# A minibinder against a DUF1653 domain-containing protein

Target, a DUF1653 domain-containing protein from the Patescibacteria group (possibly a single domain of it): MSETINEAVSVDLLSNHIKRTATPWLLHWRGRKYRIAKVGLHHTYREGRVLIHIFSVTDGVTFFRLRFDTETLGWKLMEVEEGA

Starting binder, 63 residues: DIKRLIAEAEEVLKEPPRTPEMREKAFFLREGVEGEKNHGGLPEEEIEKIKKLAEEIQRLINQ

The two are predicted to dock like this:
């Protein structure tokens, strides 16, 4: 069952300057750490002039939709779905 | 083309996932469908992922 939320979170990002990629790998949410095993989908869109990134990810058990605001550099957890 | 893909993906997503593999693929497919419907303009790479996810789920359904 998925749950829609809109909660500020912290995300550790691994950048690779050669590939010009930035990959989320650790989600910090409500005092817990979730190692991101897979980024299944990554896309962007604009809210006005602000570029927003959406990362749809899993730690192998739970599924998350992460929203990154490139203007504020803030992360939000938008949706959580339990796998089992 | 894109509208047809989205409609096909939505049809596939009507089938309840029976396995953890189907559940994971269904989640990412649903995320892609919602992204395209809400914002549009998904890059070709992401559109290809949606196509592959839909095909893989359909194959698993047919098993």
């Amino acid at each position: 069952m998925s749950e829609t939320i809109n909660e500020a979170v912290s995300v550790d990002l691994l950048s690779n300057h050669i590939k010009r990629t930035a990959t989320p790998w650790l989600l910090h949410w409500r005092g817990r750490k979730y190692r991101i095993a897979k980024v299944g989908l990554h896309h962007t869109y604009r809210e006005g002039r602000v570029l927003i990134h959406i990362f749809s990810v899993t730690d192998g058990v739970t599924f998350f939709r992460l929203r990154f605001d490139t203007e504020t550099l803030g992360w939000k957890l938008m949706e959580v779905e339990e796998g089992a | 083309d894109i509208k047809r893909l989205i409609a096909e993906a939505e049809e596939v997503l009507k089938e309840p996932p029976r396995t953890p593999e189907m559940r994971e693929k269904a989640f990412f497919l649903r995320e892609g469908v919602e992204g395209e419907k809400n914002h549009g303009g998904l890059p070709e790479e992401e559109i290809e992922k949606i196509k592959k996810l839909a095909e893989e789920i359909q194959r698993l359904i047919n098993q």

The site lies mostly on the target's strands. It includes His43 and Tyr45, a middle region around Ser56 and Phe63 bordered by Lys38 and Arg65, and an acidic C-terminal stretch with Glu79 and Glu81. The binder meets it mainly with helix 2, helped by a loop and helix 3. All structures and binding effects here are computed rather than measured. Each step makes one edit to the incumbent, the best binder so far, and is compared with it.

## Helix 3 and the middle of the interface

The first step puts arginine in place of Lys51, a helix 3 residue with no lasting target contact. The modelled interface is essentially unchanged, and the incumbent stays. Arginine does not engage the target either, which probably explains the indifference.

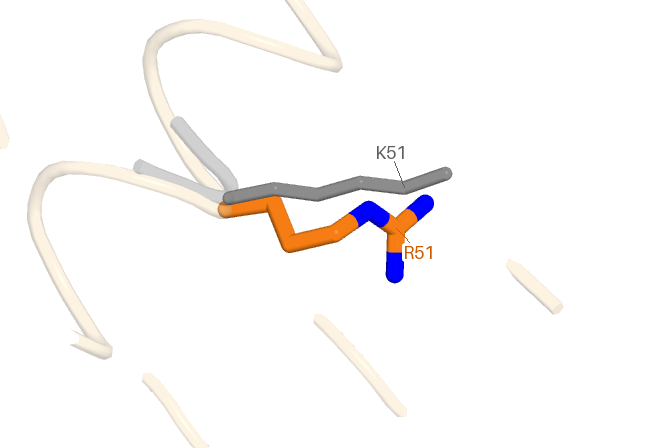
Arginine (orange) in place of Lys51 (gray), with no target residue (blue in other close-ups) near enough to draw. The close-ups each come from a single predicted structure, whose polar contacts are dashed; the text goes by what most predictions agree on, which may be fewer bonds.

Next comes alanine in place of Gly35, which only grazes target His43 from helix 2. The modelled interface improves, and this design becomes the incumbent. Ala35 rests against His43, so its methyl group plausibly fills a small gap; alanine may also steady the helix.

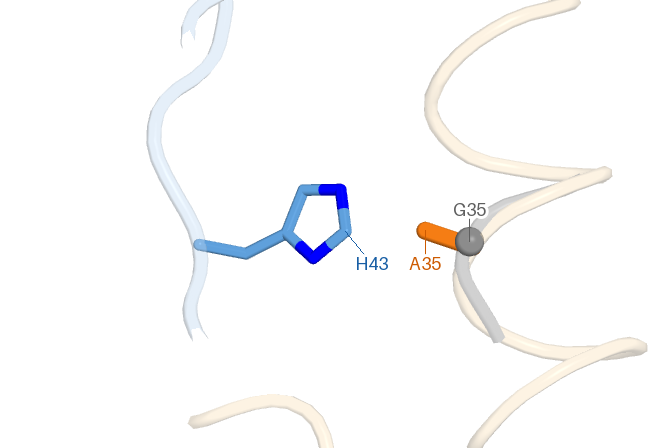
Alanine in place of Gly35, with target His43.

Binder Glu31, on helix 2, lies against target Ser56 and Arg65, with a hydrogen bond to the first and a salt bridge to the second. Tyrosine in place of Glu31 is predicted to impair binding severely and is dropped. No reliable bound arrangement emerges, so it is only a guess that the ring is too bulky here.

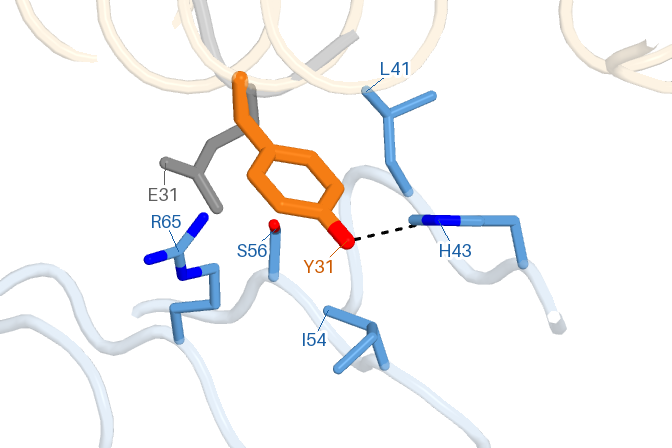
Tyrosine in place of Glu31, with target Leu41, His43, Ile54, Ser56 and Arg65.

Glutamine in place of Glu31 alters the same contacts with target Ser56 and Arg65. The edit is predicted to improve binding and joins Ala35 in the incumbent. Gln31 gives up the salt bridge but still touches both residues, and it hydrogen-bonds to target Glu79 as well as Ser56. Binder Arg30 gains a salt bridge to Glu79, although binder Glu34 now sits near that like charge. A neutral amide, able to donate and accept hydrogen bonds, probably suits a spot between opposite charges.

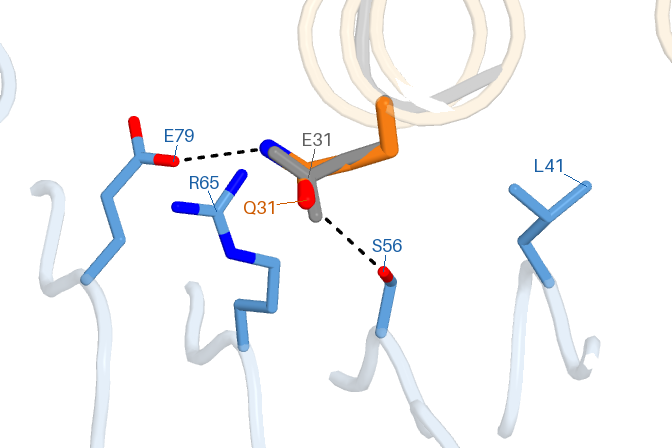
Glutamine in place of Glu31, with target Leu41, Ser56, Arg65 and Glu79.

## The start of helix 2 and the outer surface

The next step puts aspartate in place of Glu24, which forms a salt bridge with target Lys38 and leans on target Phe63. The modelled interface deteriorates sharply, so Glu24 stays. Asp24 still touches Phe63, as binder Phe28 now does, but the bridge is gone, likely because the shorter side chain cannot reach. Binder Glu34 also loses its bridge to target Arg65.

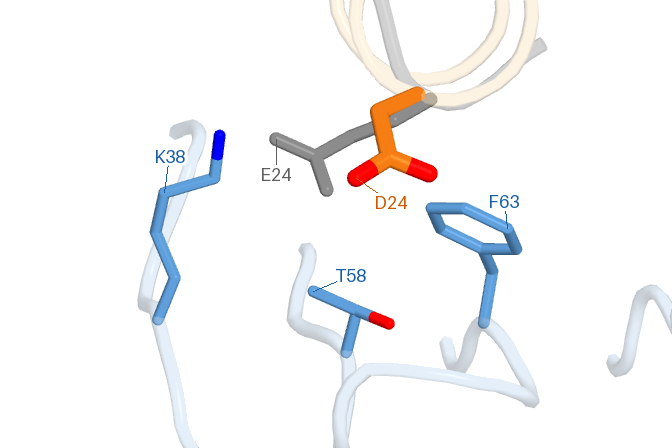
Aspartate in place of Glu24, with target Lys38, Thr58 and Phe63.

Threonine in place of Lys52 changes a helix 3 position that has no persistent partner on the target. Predicted binding is about the same, and the edit is not kept. Thr52 likewise stays out of the interface.

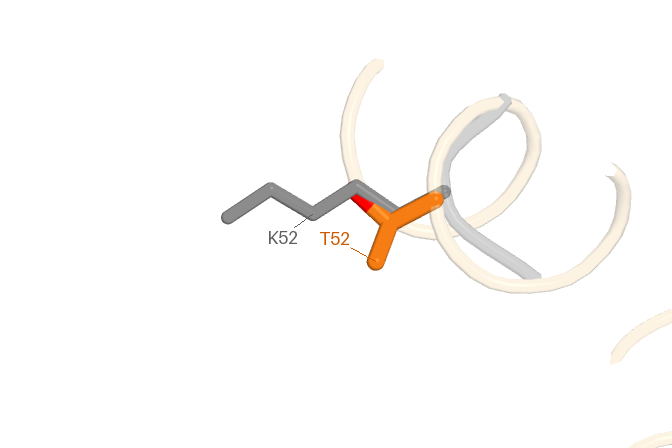
Threonine in place of Lys52, with no target residue near enough to draw.

In the incumbent, binder Arg23 touches target Phe63 and Gly83 and hydrogen-bonds to the Gly83 backbone. With glutamate in place of Arg23, the modelled interface deteriorates, and arginine is retained. Glu23 contacts target Gly83 and Ala84 and bonds to the Ala84 backbone, but leaves Phe63, while binder Phe28 parts from target Lys38. The lost packing, and an added negative charge near an acidic stretch, may outweigh the new bond.

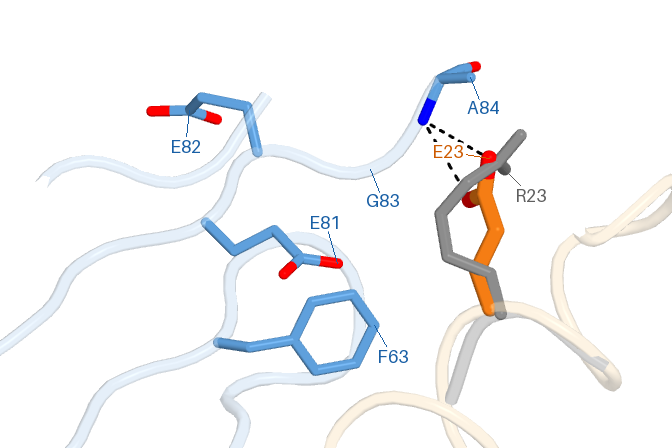
Glutamate in place of Arg23, with target Phe63 and Glu81 through Ala84.

On helix 1, proline in place of Lys3 replaces a residue that makes no regular contact with the target. The modelled interface holds about level, and the incumbent stands. Pro3 makes no such contact either, and proline is probably tolerated because it falls so near the start of the helix.

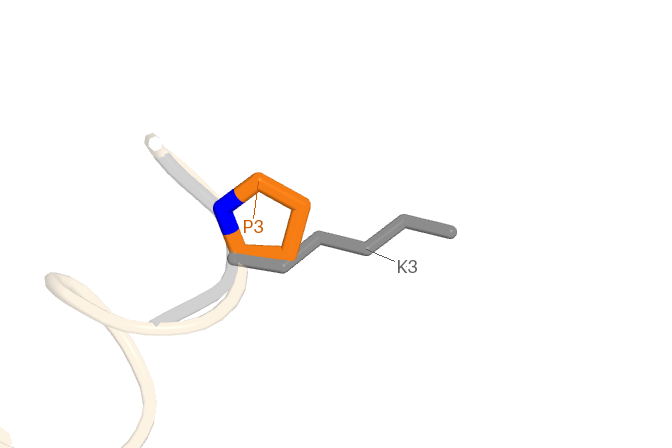
Proline in place of Lys3, with no target residue near enough to draw.

## Facing target Phe63, Arg65 and the acidic stretch

Binder Arg30 forms salt bridges with target Glu79 and Glu81. Lysine in place of Arg30 is predicted to impair binding greatly and is discarded. Lys30 keeps only the bridge to Glu81. Charge alone seems insufficient: arginine's broad guanidinium group can span neighbouring carboxylates more readily than lysine's amine.

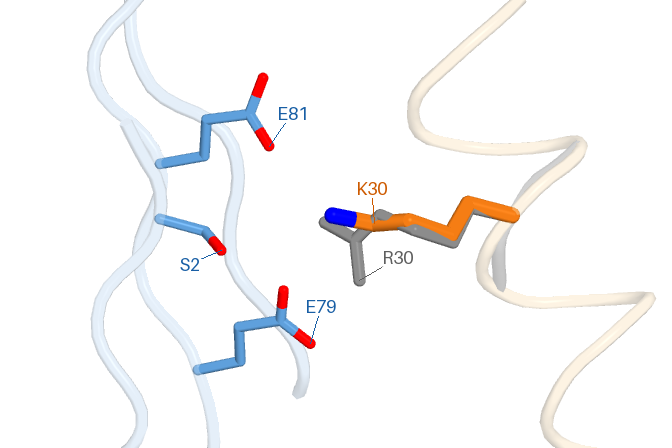
Lysine in place of Arg30, with target Ser2, Glu79 and Glu81.

Tyrosine in place of Phe27 adds a hydroxyl to a helix 2 ring that nestles against target Phe63, Phe64 and Glu81. The modelled interface deteriorates, so Phe27 remains. Tyr27 hydrogen-bonds to target Glu79 but loses Phe64, and binder Arg30 loses its bridge to Glu79. Binder Arg23 and Phe28 also shed contacts. The hydroxyl may compete with Arg30 and shift the ring from its seat.

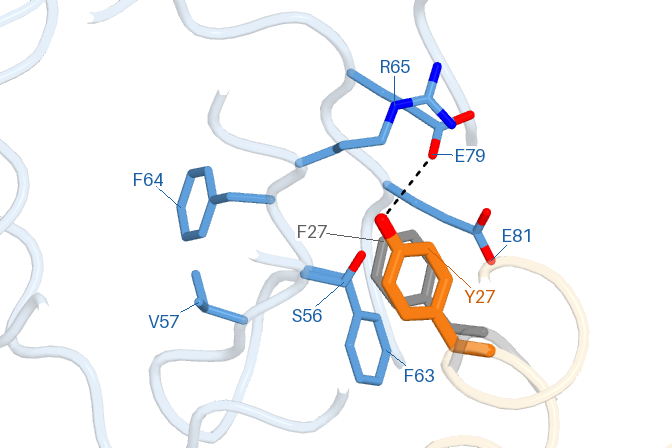
Tyrosine in place of Phe27, with target residues including Phe63, Phe64, Glu79 and Glu81.

Lysine in place of Phe27 offers a flexible, charged chain to that same patch. Here the modelled interface deteriorates badly, and the incumbent is unchanged. The binder cannot be placed with confidence, so there are no contacts to interpret. Together with the tyrosine step, this suggests that the position prefers a nonpolar ring.

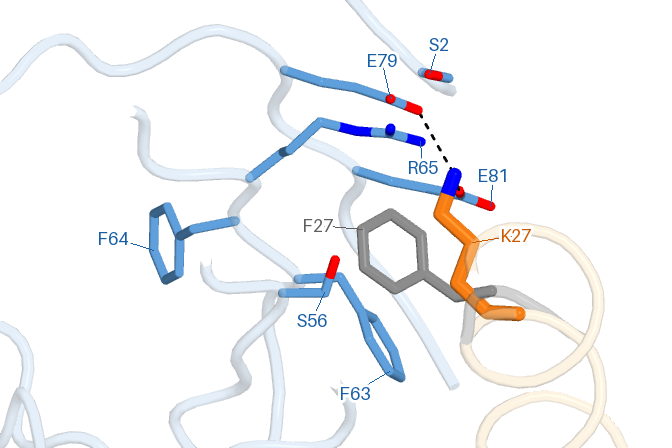
Lysine in place of Phe27, with target residues including Phe63, Phe64, Arg65 and Glu81.

Binder Glu34, on helix 2, pairs with target Arg65 but lies near the like charge of target Glu79. Arginine in place of Glu34 is predicted to impair binding and is set aside. Arg34 reverses the arrangement, bridging to Glu79 while pressing against the positive Arg65. Binder Arg30 loses its bridge to Glu79, and binder Gln31 loses its Ser56 hydrogen bond and its Arg65 contact. The new pairing apparently comes at its neighbours' expense.

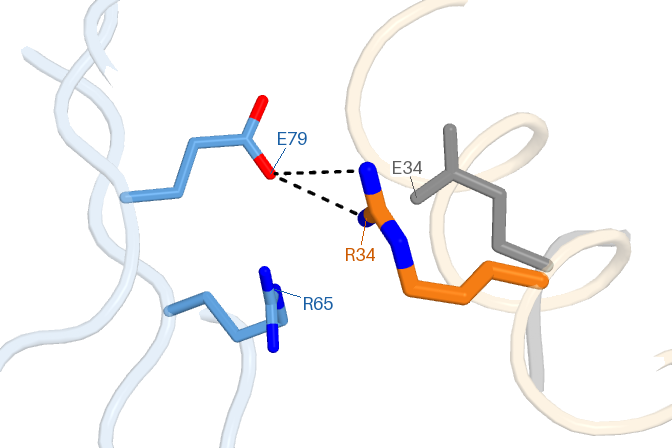
Arginine in place of Glu34, with target Arg65 and Glu79.

With glutamine in place of Arg30, a neutral amide replaces the partner of target Glu79 and Glu81. The modelled interface deteriorates, and Arg30 stays. Gln30 makes no lasting target contact, and binder Phe28 slips off target Lys38. Losing the bridges is the likely cost, though the contacts do not explain why lysine fares worse than glutamine.

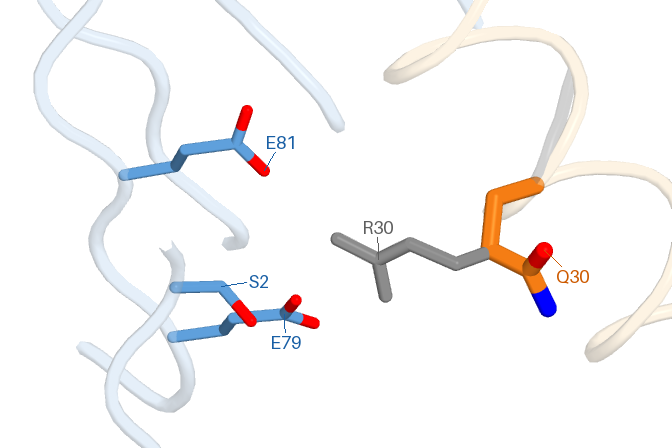
Glutamine in place of Arg30, with target Ser2, Glu79 and Glu81.

## The edges of the interface

Aspartate in place of Leu42 changes a loop residue that lies against target His43. This edit is predicted to impair binding severely and is not carried forward. Asp42 only brushes target His43 and Thr44. Binder Lys49 takes over from Glu46 against target Leu41, and binder Phe28 loses touch with target Lys38. A short, charged side chain probably cannot cover the histidine ring as leucine does.

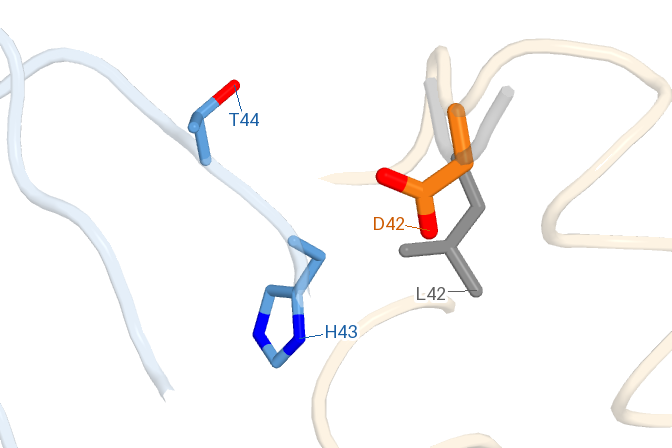
Aspartate in place of Leu42, with target His43 and Thr44.

At the opposite edge, tyrosine in place of Arg23 revisits the contacts with target Phe63 and Gly83. The modelled interface deteriorates steeply, leaving the incumbent as it is. Tyr23 touches both residues and hydrogen-bonds to target Glu81 but, like Glu23, lacks the bond to the Gly83 backbone. Binder Arg4 gains a bond to the backbone of target Gly40, while binder Lys25 nears the like charge of target Lys38 and binder Phe27, Arg30 and Gln31 all lose contacts. Such scattered changes suggest that the whole binder shifts.

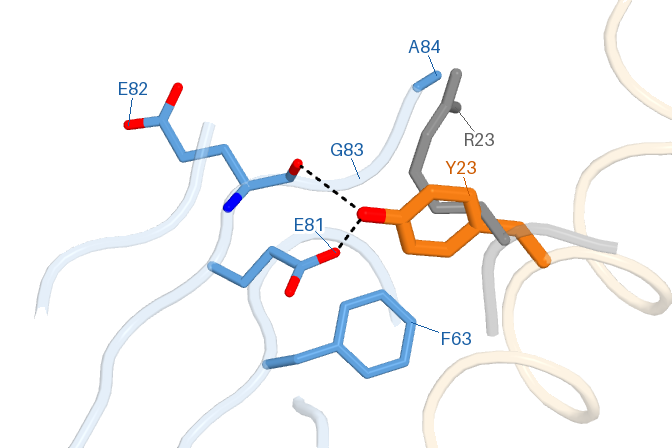
Tyrosine in place of Arg23, with target Phe63 and Glu81 through Ala84.

Late in helix 2, binder His39 rests on target Tyr45. Phenylalanine in place of His39 is predicted to impair binding, so histidine is kept. Phe39 rests on Tyr45 too, and the contacts leave the difference unexplained.

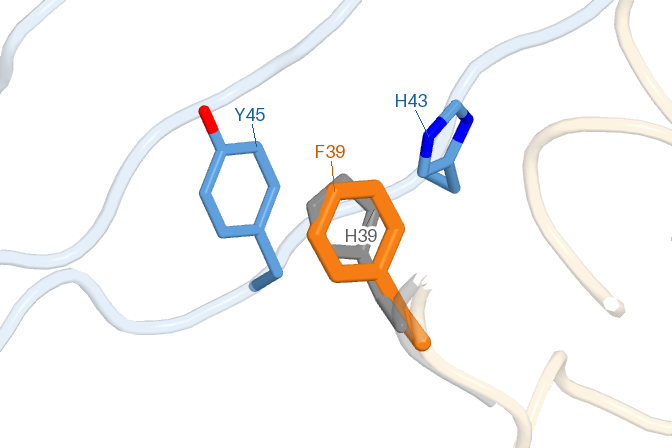
Phenylalanine in place of His39, with target His43 and Tyr45.

## The whole interface

The best design carries glutamine in place of Glu31 and alanine in place of Gly35. Its modelled interface improves greatly on the starting one and is predicted with confidence.

Final binder: DIKRLIAEAEEVLKEPPRTPEMREKAFFLRQGVEAEKNHGGLPEEEIEKIKKLAEEIQRLINQ

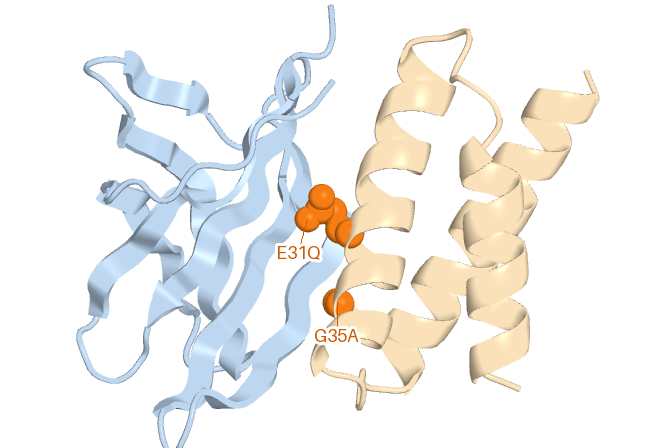
The final complex, with the target pale blue, the binder pale orange, and the edited side chains Gln31 and Ala35 as orange spheres.

The predictions favor a helix laid across the target's strands, with nonpolar rings at its centre: binder Phe27 against target Phe63 and Phe64, and the untested binder Phe28 over target Gly40 and Ser56 to Thr58. Around them, they favor arginine at binder position 23 for the target's Gly83 backbone, glutamate at 24 to reach Lys38, arginine at 30 to span Glu79 and Glu81, glutamine at 31 to link Ser56 and Glu79, and glutamate at 34 for Arg65. At the far end, alanine at 35 and leucine at 42 suit target His43, and histidine at 39 is preferred to phenylalanine beside target Tyr45.

The predictions disfavor aspartate at binder position 24 or 42, reversed charges at 23 or 34, tyrosine at 23 or 31, added polarity at 27, and lysine or glutamine at 30. The edits at 3, 51 and 52, away from the target, make little predicted difference. At the interface, even a conservative edit can be costly, so reach and shape appear to matter alongside charge.